Antibody Fv variants against a P2X purinoreceptor 7 intracellular domain-containing protein

An arginine on a target helix stood out at this site, met in the starting model by both aromatic packing and hydrogen bonds from the antibody. The target was a P2X purinoreceptor 7 intracellular domain-containing protein from Pipidae, possibly a single domain of it.

Target sequence: MSGYNDFMFYESDYEDGESDYEGTCDWCKCDHCSYIGEYNLCCQDIPKIFRKTQEYGVPCITLHPGFEPVVLNDFVLETAYCGYHPYKNWENYYPQYRYTAYRQLVRWCWGYLGKNNRVQLPSCAISKIRRTFN

Starting Fv: VH: QVQLVESGGGVVQPGRSLRLSCAASGFNISNLFLHWVRQAPGKGLEWVALITPNGGNTYYSDSVKGRFTISRDNSKNTLYLQLKSLRPDDTAVYYCVGDQGGTDSDLFAHWGQGTLVTVSS VL: DIQMTQSPSSLSASIGDRVTITCRASRHYINFVNWYQHKPGRAPKLLIYENSNLEAGVPSRFSGSGSGTDFTFTISSLQPEDFATYYCQQEFVTPDAFGGGTKVDIK

The two are predicted to dock like this:
């Protein structure tokens, strides 16, 4: 068992699939969705995220005032990476930013899920993270 | 003392319409996801429709999409289901369900006792 | 849409037996599964929420576990009042989905 399996979130799952385009998605309620591989999920269809956006009156999780500081802030991501991976160095490398951002989003929305629990992330958030750390 | 009470069920002919109501007492529905769930004779539970706390989003199963309309009136503490173009396979007990989904609180589903809809000629 | 496959569809067991019911989700990201008890002539009753949390007032002989796609509901020592049909339900993504149910008969 690797030293990270108890607290690991399998971040590579969110790197699967290419965004086909940023055009209109007929299943989208937040106006920021993208097609990503086989998984087409709007943030407004996830009750936990719906409540976060409703609390601040925003239509999309990527427009929530907490999204940028929690998920997209370089200094926050570096600090979080060191906490998640105490045996690894921060290398200022875009996959480390993206993987840490995915985990930050999960922790922000659901907290600690447990050793083997995974959740699907909404396409709007995955797309924003990819565009920010490309 | 917390109750959801459905009403409006009955016997109707195919093609007709009914309106179901679900009145809440002892608590406020305004922060709940509200659902209709049905059970046909001899069958399992089937989710039918959902409306978000603010009424902004509605969701329907494929079996009822285009025929049923869910709505809520938070000021009257009441959920509604308009059933149009009824078919015999819509025959079921219809339950009203309140759900605190997406909160860190203990989730607590409030279920009514159900109202029977029978569609037969 | 997400489908929940519940098994077995029915079982018979003796008082005191350990009973296990399983649900499998059609996708691997479903981690918010509830379990309900439904007795004839009554509304369904929530027993377990979010995979493993016991609802208030529910006896401790009921438990849930699982993650990913595989979820398990257990009655550790079957009692006469546990005759019912049990359902799983996912609530991670709207719209919700129910399993087909498991009828538990007491021998």
């Amino acid at each position: 068992m690797s030293g990270y399996n108890d607290f690991m979130f399998y971040e590579s799952d969110y790197e699967d699939g290419e965004s086909d385009y940023e055009g209109t998605c007929d299943w989208c309620k937040c106006d920021h969705c993208s097609y990503i591989g086989e998984y087409n999920l709007c943030c407004q269809d996830i009750p936990k995220i719906f409540r976060k956006t409703q609390e601040y009156g925003v239509p999309c999780i990527t427009l929530h005032p907490g999204f940028e500081p929690v998920v997209l802030n370089d200094f926050v991501l570096e600090t979080a990476y060191c906490g998640y991976h105490p045996y690894k160095n921060w290398e200022n490398y875009y996959p480390q930013y993206r993987y840490t951002a995915y985990r930050q989003l999960v922790r922000w929305c659901w907290g600690y899920l447990g050793k083997n629990n995974r959740v699907q992330l909404p396409s709007c958030a995955i797309s924003k993270i990819r565009r920010t750390f490309n | 003392q917390v109750q959801l009470v459905e009403s409006g069920g009955g016997v109707v002919q195919p093609g007709r319409s009914l309106r179901l109501s679900c009145a809440a007492s002892g608590f406020n529905i305004s922060n709940l996801f509200l659902h209709w769930v049905r059970q046909a004779p001899g069958k399992g539970l089937e989710w039918v429709a959902l409306i978000t706390p603010n009424g902004g989003n509605t969701y329907y199963s494929d079996s009822v999409k285009g025929r049923f309309t869910i709505s809520r009136d938070n000021s009257k503490n009441t959920l509604y289901l308009q059933l149009k173009s009824l078919r015999p396979d819509d025959t079921a007990v219809y339950y009203c369900v309140g759900d605190q989904g997406g909160t860190d609180s203990d989730l607590f589903a409030h279920w009514g006792q159900g109202t029977l809809v029978t569609v037969s000629s | 849409d997400i489908q929940m496959t519940q098994s077995p569809s029915s079982l018979s067991a003796s008082i005191g037996d350990r009973v296990t019911i399983t649900c499998r989700a059609s996708r691997h990201y479903i981690n918010f599964v509830n379990w309900y008890q439904h007795k004839p002539g009554r509304a369904p009753k929530l027993l377990i929420y979010e995979n493993s949390n016991l609802e208030a007032g529910v006896p401790s002989r009921f438990s849930g576990s699982g993650s990913g796609t595989d979820f398990t509901f257990t009655i550790s020592s079957l009692q006469p009042e546990d005759f019912a049909t049990y359902y799983c339900q996912q609530e991670f993504v709207t719209p919700d989905a129910f399993g087909g149910g498991t009828k538990v008969d007491i021998k």

All structures and changes in binding came from computation, not measurement. Binder residues are marked HC (heavy chain) or LC (light chain), and unmarked residues are the target's. Numbering runs sequentially along each chain rather than following an antibody scheme.

1. HC F33I/D99Q replaced a CDR-H1 ring lying against target P47, F50 and R51, and a CDR-H3 acid that grazed R51. The variant showed far poorer predicted binding than the start and was dropped. No reliable pose emerged. Losing the flat ring or the negative charge beside R51 could each have been responsible.

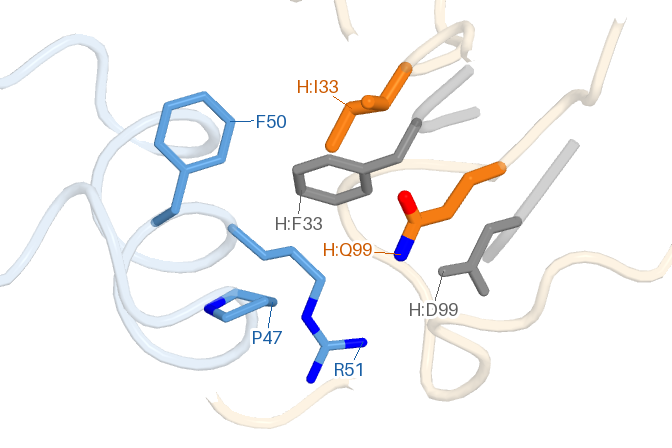
HC F33I/D99Q with target P47, F50 and R51, old side chains in gray, new ones in orange and target residues in blue. In every panel, a dashed line is a polar contact in that particular model; some don't hold up in repeat predictions, and the text doesn't count them.

2. LC N31Y changed a CDR-L1 asparagine that touched target N117 and hydrogen-bonded to the R118 backbone. In terms of predicted binding, it left the binder about on par with the running best, so the start was retained. The tyrosine lay against L113 and N117, and this packing may have offset the lost hydrogen bond.

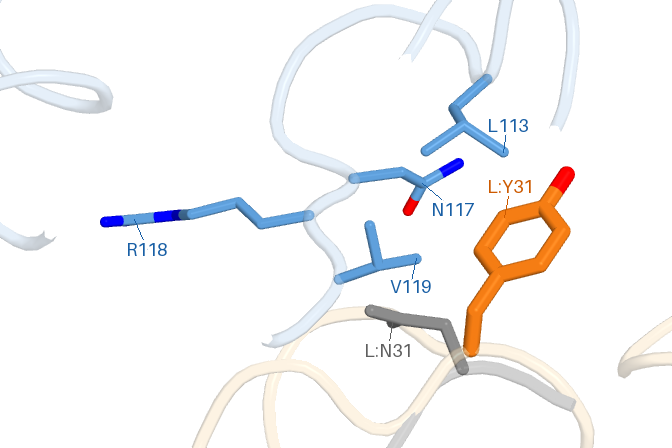
LC N31Y with target L113, N117, R118 and V119.

3. HC F33Y/LC E91S added a hydroxyl to the ring contacting target P47, F50 and R51, and shortened a CDR-L3 residue that brushed P47. Compared with the running best, its predicted binding was judged better, and both substitutions were carried forward. The tyrosine kept P47 and R51 but not F50, while the serine still only brushed P47. These contacts did not explain the gain, and neither substitution could be credited alone.

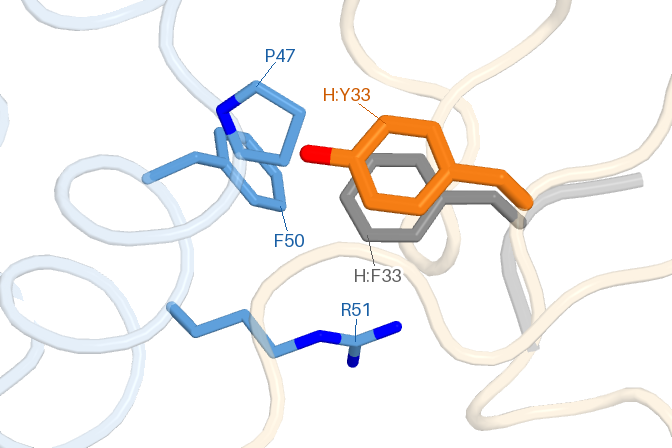
HC F33Y with target P47, F50 and R51.

4. HC Y33V/LC F32I put branched aliphatic side chains in place of the tyrosine on target P47 and R51 and the CDR-L1 phenylalanine on W110. The variant showed much poorer computed binding and was set aside. It could not be placed with confidence, perhaps because the smaller side chains failed to cover the surfaces that the rings had.

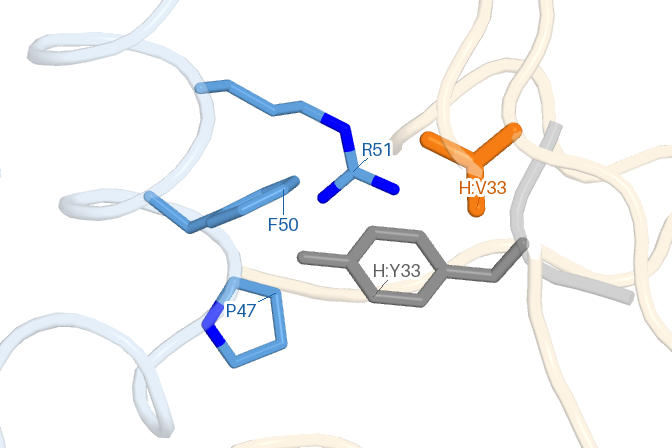
HC Y33V with target P47, F50 and R51.

5. HC P53I/D104T altered a CDR-H2 proline resting on target F50 and a CDR-H3 aspartate salt-bridged to K48. The pair was predicted to make the binder inferior to the running best and was not kept. The pose shifted, leaving the isoleucine without a lasting contact and the threonine against W110. HC D99 gained a salt bridge to R51, but HC N31 lost its hydrogen bonding there. The new contacts apparently did not repay those surrendered.

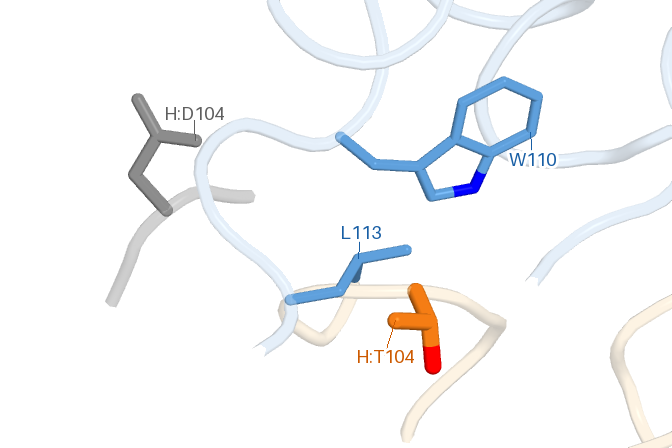
HC D104T with target W110 and L113, the old binder overlaid on the new pose.

6. HC Y59F/G102V changed a CDR-H2 tyrosine that touched target K29 and D45 and hydrogen-bonded to D45 and the Q44 backbone, plus a CDR-H3 glycine skimming P47, K48 and R51. Against the running best, its modelled binding was judged far worse, and it was discarded. The phenylalanine touched K29 and F50 without those hydrogen bonds, and the valine hardly reached R51. The missing hydroxyl was a plausible cause, as was reduced backbone freedom in CDR-H3.

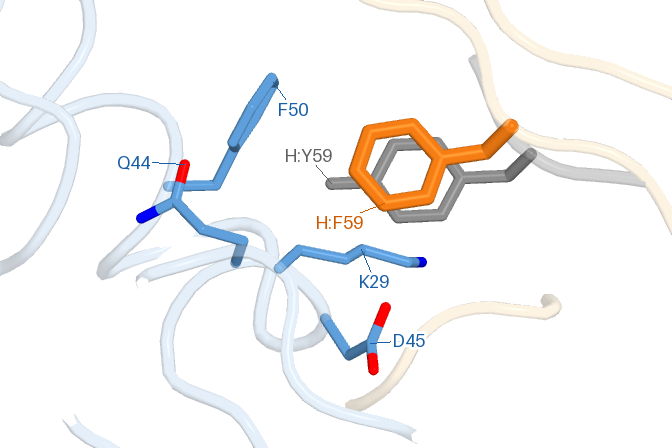
HC Y59F with target K29, Q44, D45 and F50, the old binder overlaid on the new pose.

7. HC Y33A/LC Y29V removed the ring on target P47 and R51 and a CDR-L1 ring on Q120. The variant showed far poorer predicted binding and was dropped. No dependable pose was found. This again suggested a need for an aromatic at HC 33, although the LC substitution could have contributed.

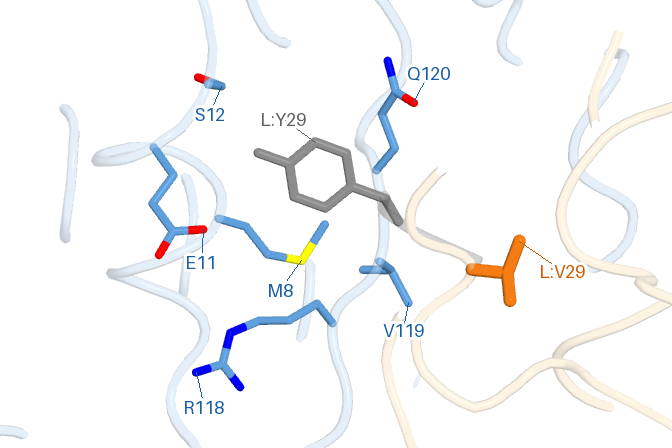
LC Y29V with target residues including R118, V119 and Q120, the variant overlaid on the earlier design's pose.

8. LC T94W enlarged a CDR-L3 threonine that lay against target D45 and hydrogen-bonded to its backbone. In terms of expected binding, it made the binder superior to the running best, and it was carried forward. The tryptophan preserved the backbone-to-backbone bond and spread over D45, P47 and F50, probably burying more nonpolar surface. HC Y33 traded P47 for F50, HC N57 also reached F50, and at R51 a salt bridge from HC D99 replaced hydrogen bonding from HC N31.

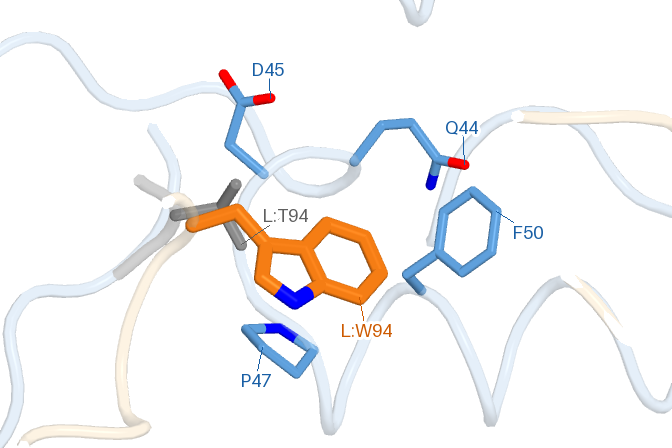
LC T94W with target Q44, D45, P47 and F50.

9. LC N31I replaced the asparagine hydrogen-bonded to the target R118 backbone. Set against the running best, its predicted binding was judged worse, and the asparagine stayed. The isoleucine touched L113, N117, R118 and V119 but made no hydrogen bond. Tyrosine had lost that bond without evident cost in an earlier background, so a branched aliphatic may simply have been a poorer replacement.

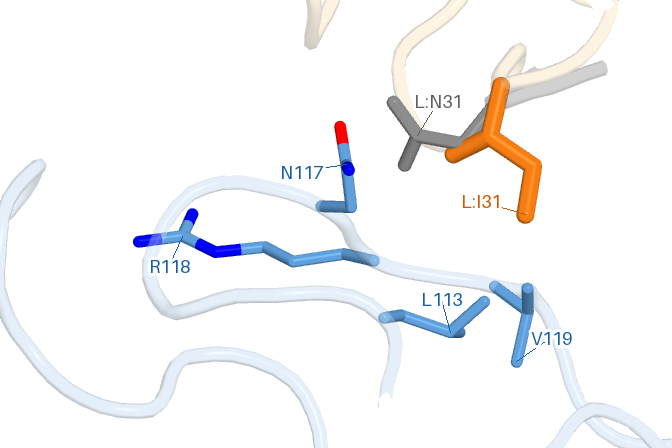
LC N31I with target L113, N117, R118 and V119.

10. HC Y33R put a positive charge where the ring met target F50 and R51. The variant showed much poorer modelled binding and was rejected. The new arginine sat close to R51, which lost its salt bridges to HC D99 and HC D106. Charge repulsion, compounded by lost ring packing, was the likely reason.

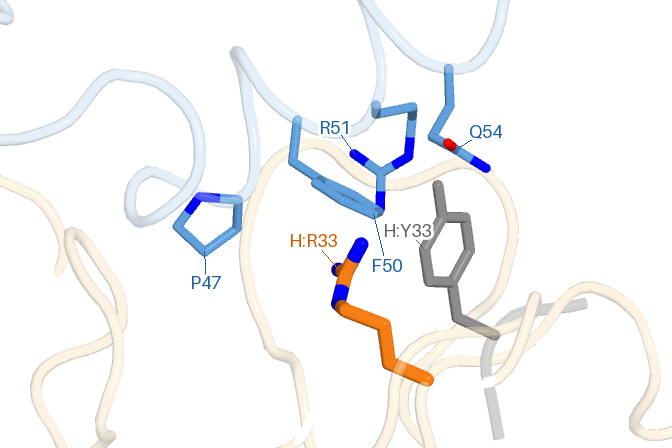
HC Y33R with target P47, F50, R51 and Q54.

11. HC G101E added an acid at a CDR-H3 position that by then had no persistent target contact. It left predicted binding roughly level with the running best and was not adopted. The glutamate found no steady partner either, suggesting that extra negative charge offered little unless it reached a basic residue.

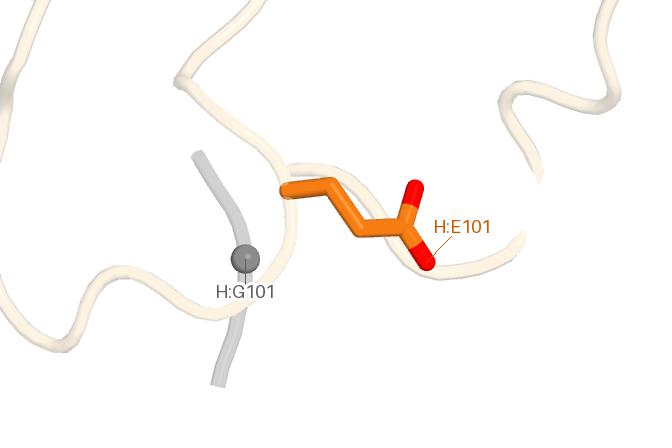
HC G101E, with no target residue near enough to draw.

12. HC Y33F/LC Y29F removed the hydroxyls from the HC tyrosine on target F50 and R51 and from the LC tyrosine that hydrogen-bonded to D13 and lay along R118, V119 and Q120. Compared with the running best, its computed binding was judged worse, and both tyrosines stayed. The rings kept their packing, but the D13 hydrogen bond disappeared, as did a salt bridge from LC E50 to K48. These polar losses may have been the cost, though neither hydroxyl was tested alone.

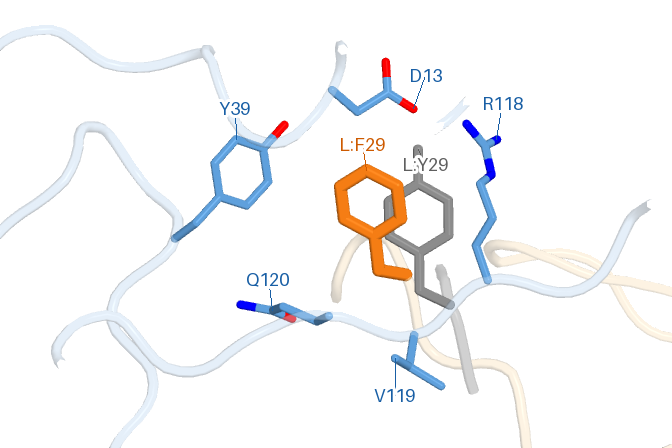
LC Y29F with target D13, Y39, R118, V119 and Q120.

13. HC D99Y/LC V93L exchanged the aspartate salt-bridged to target R51 and a CDR-L3 valine touching D45. The variant showed poorer predicted binding and was not kept. The tyrosine made no stable contact, while the leucine reached L41 as well as D45, and LC F92 lost L41. The missing salt bridge probably outweighed any packing gained.

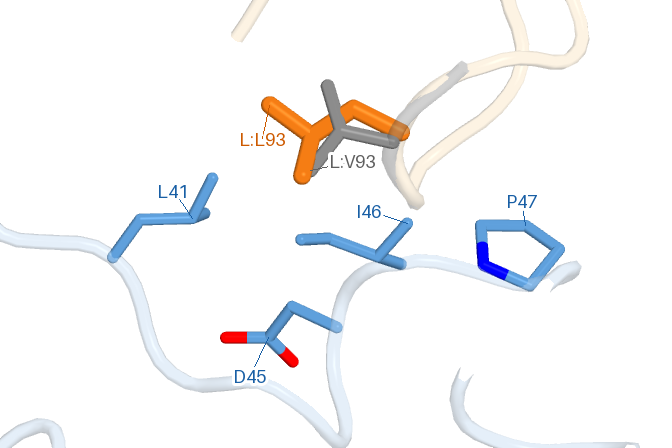
LC V93L with target L41, D45, I46 and P47.

14. LC Y29A/F92V shrank the tyrosine contacting target D13, R118, V119 and Q120, and a CDR-L3 phenylalanine nestled among L41, I46, W110, V119 and Q120. The pair was predicted to make the binder far inferior to the running best and was dropped. The alanine retained only Q120, the valine merely grazed I46 and P47, and LC F32 lost K48 and W110. Uncovering this largely hydrophobic patch likely explained the drop.

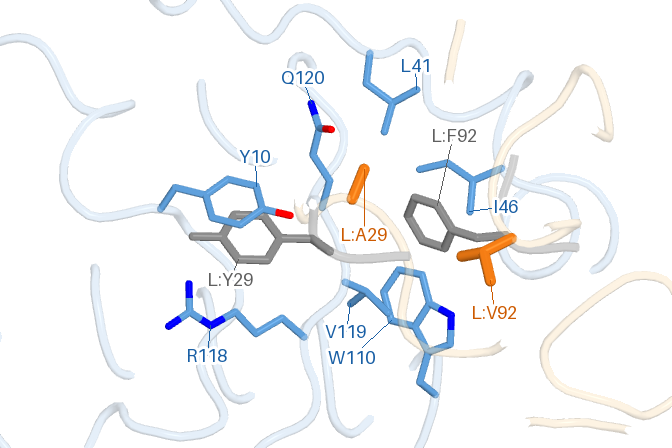
LC Y29A/F92V with target residues including L41, I46, W110, V119 and Q120.

The overall best was variant 8, carrying HC F33Y/LC E91S/LC T94W. Its predicted binding was far better than that of the start, and its interface was modelled with confidence.

Final Fv: VH: QVQLVESGGGVVQPGRSLRLSCAASGFNISNLYLHWVRQAPGKGLEWVALITPNGGNTYYSDSVKGRFTISRDNSKNTLYLQLKSLRPDDTAVYYCVGDQGGTDSDLFAHWGQGTLVTVSS VL: DIQMTQSPSSLSASIGDRVTITCRASRHYINFVNWYQHKPGRAPKLLIYENSNLEAGVPSRFSGSGSGTDFTFTISSLQPEDFATYYCQQSFVWPDAFGGGTKVDIK

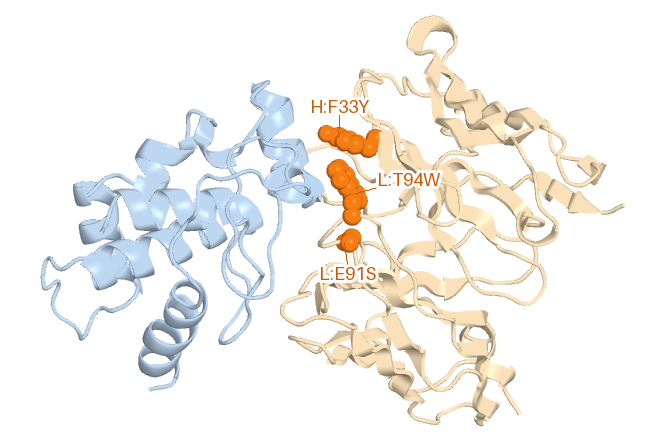
The whole final complex, with the target pale blue, the binder pale orange and side chains that differ from the start as orange spheres.

For this target, the predictions favored aromatic cover over P47, F50 and R51, from tryptophan at LC 94 and tyrosine at HC 33. They also favored acids placed to pair directly with the basic residues: HC D99 and HC D106 with R51, and LC E50 with K48. On the patch around W110 and V119, the preferred design kept rings at LC Y29, LC F32 and LC F92. Its polar anchors included LC Y29 to D13, and HC Y59, LC W94 and LC N31 to the backbones of Q44, D45 and R118, respectively. The predictions argued most directly against a positive charge at HC 33 and isoleucine at LC 31. Paired substitutions also argued against shrinking the interface rings, stripping tyrosine hydroxyls or removing salt-bridging aspartates.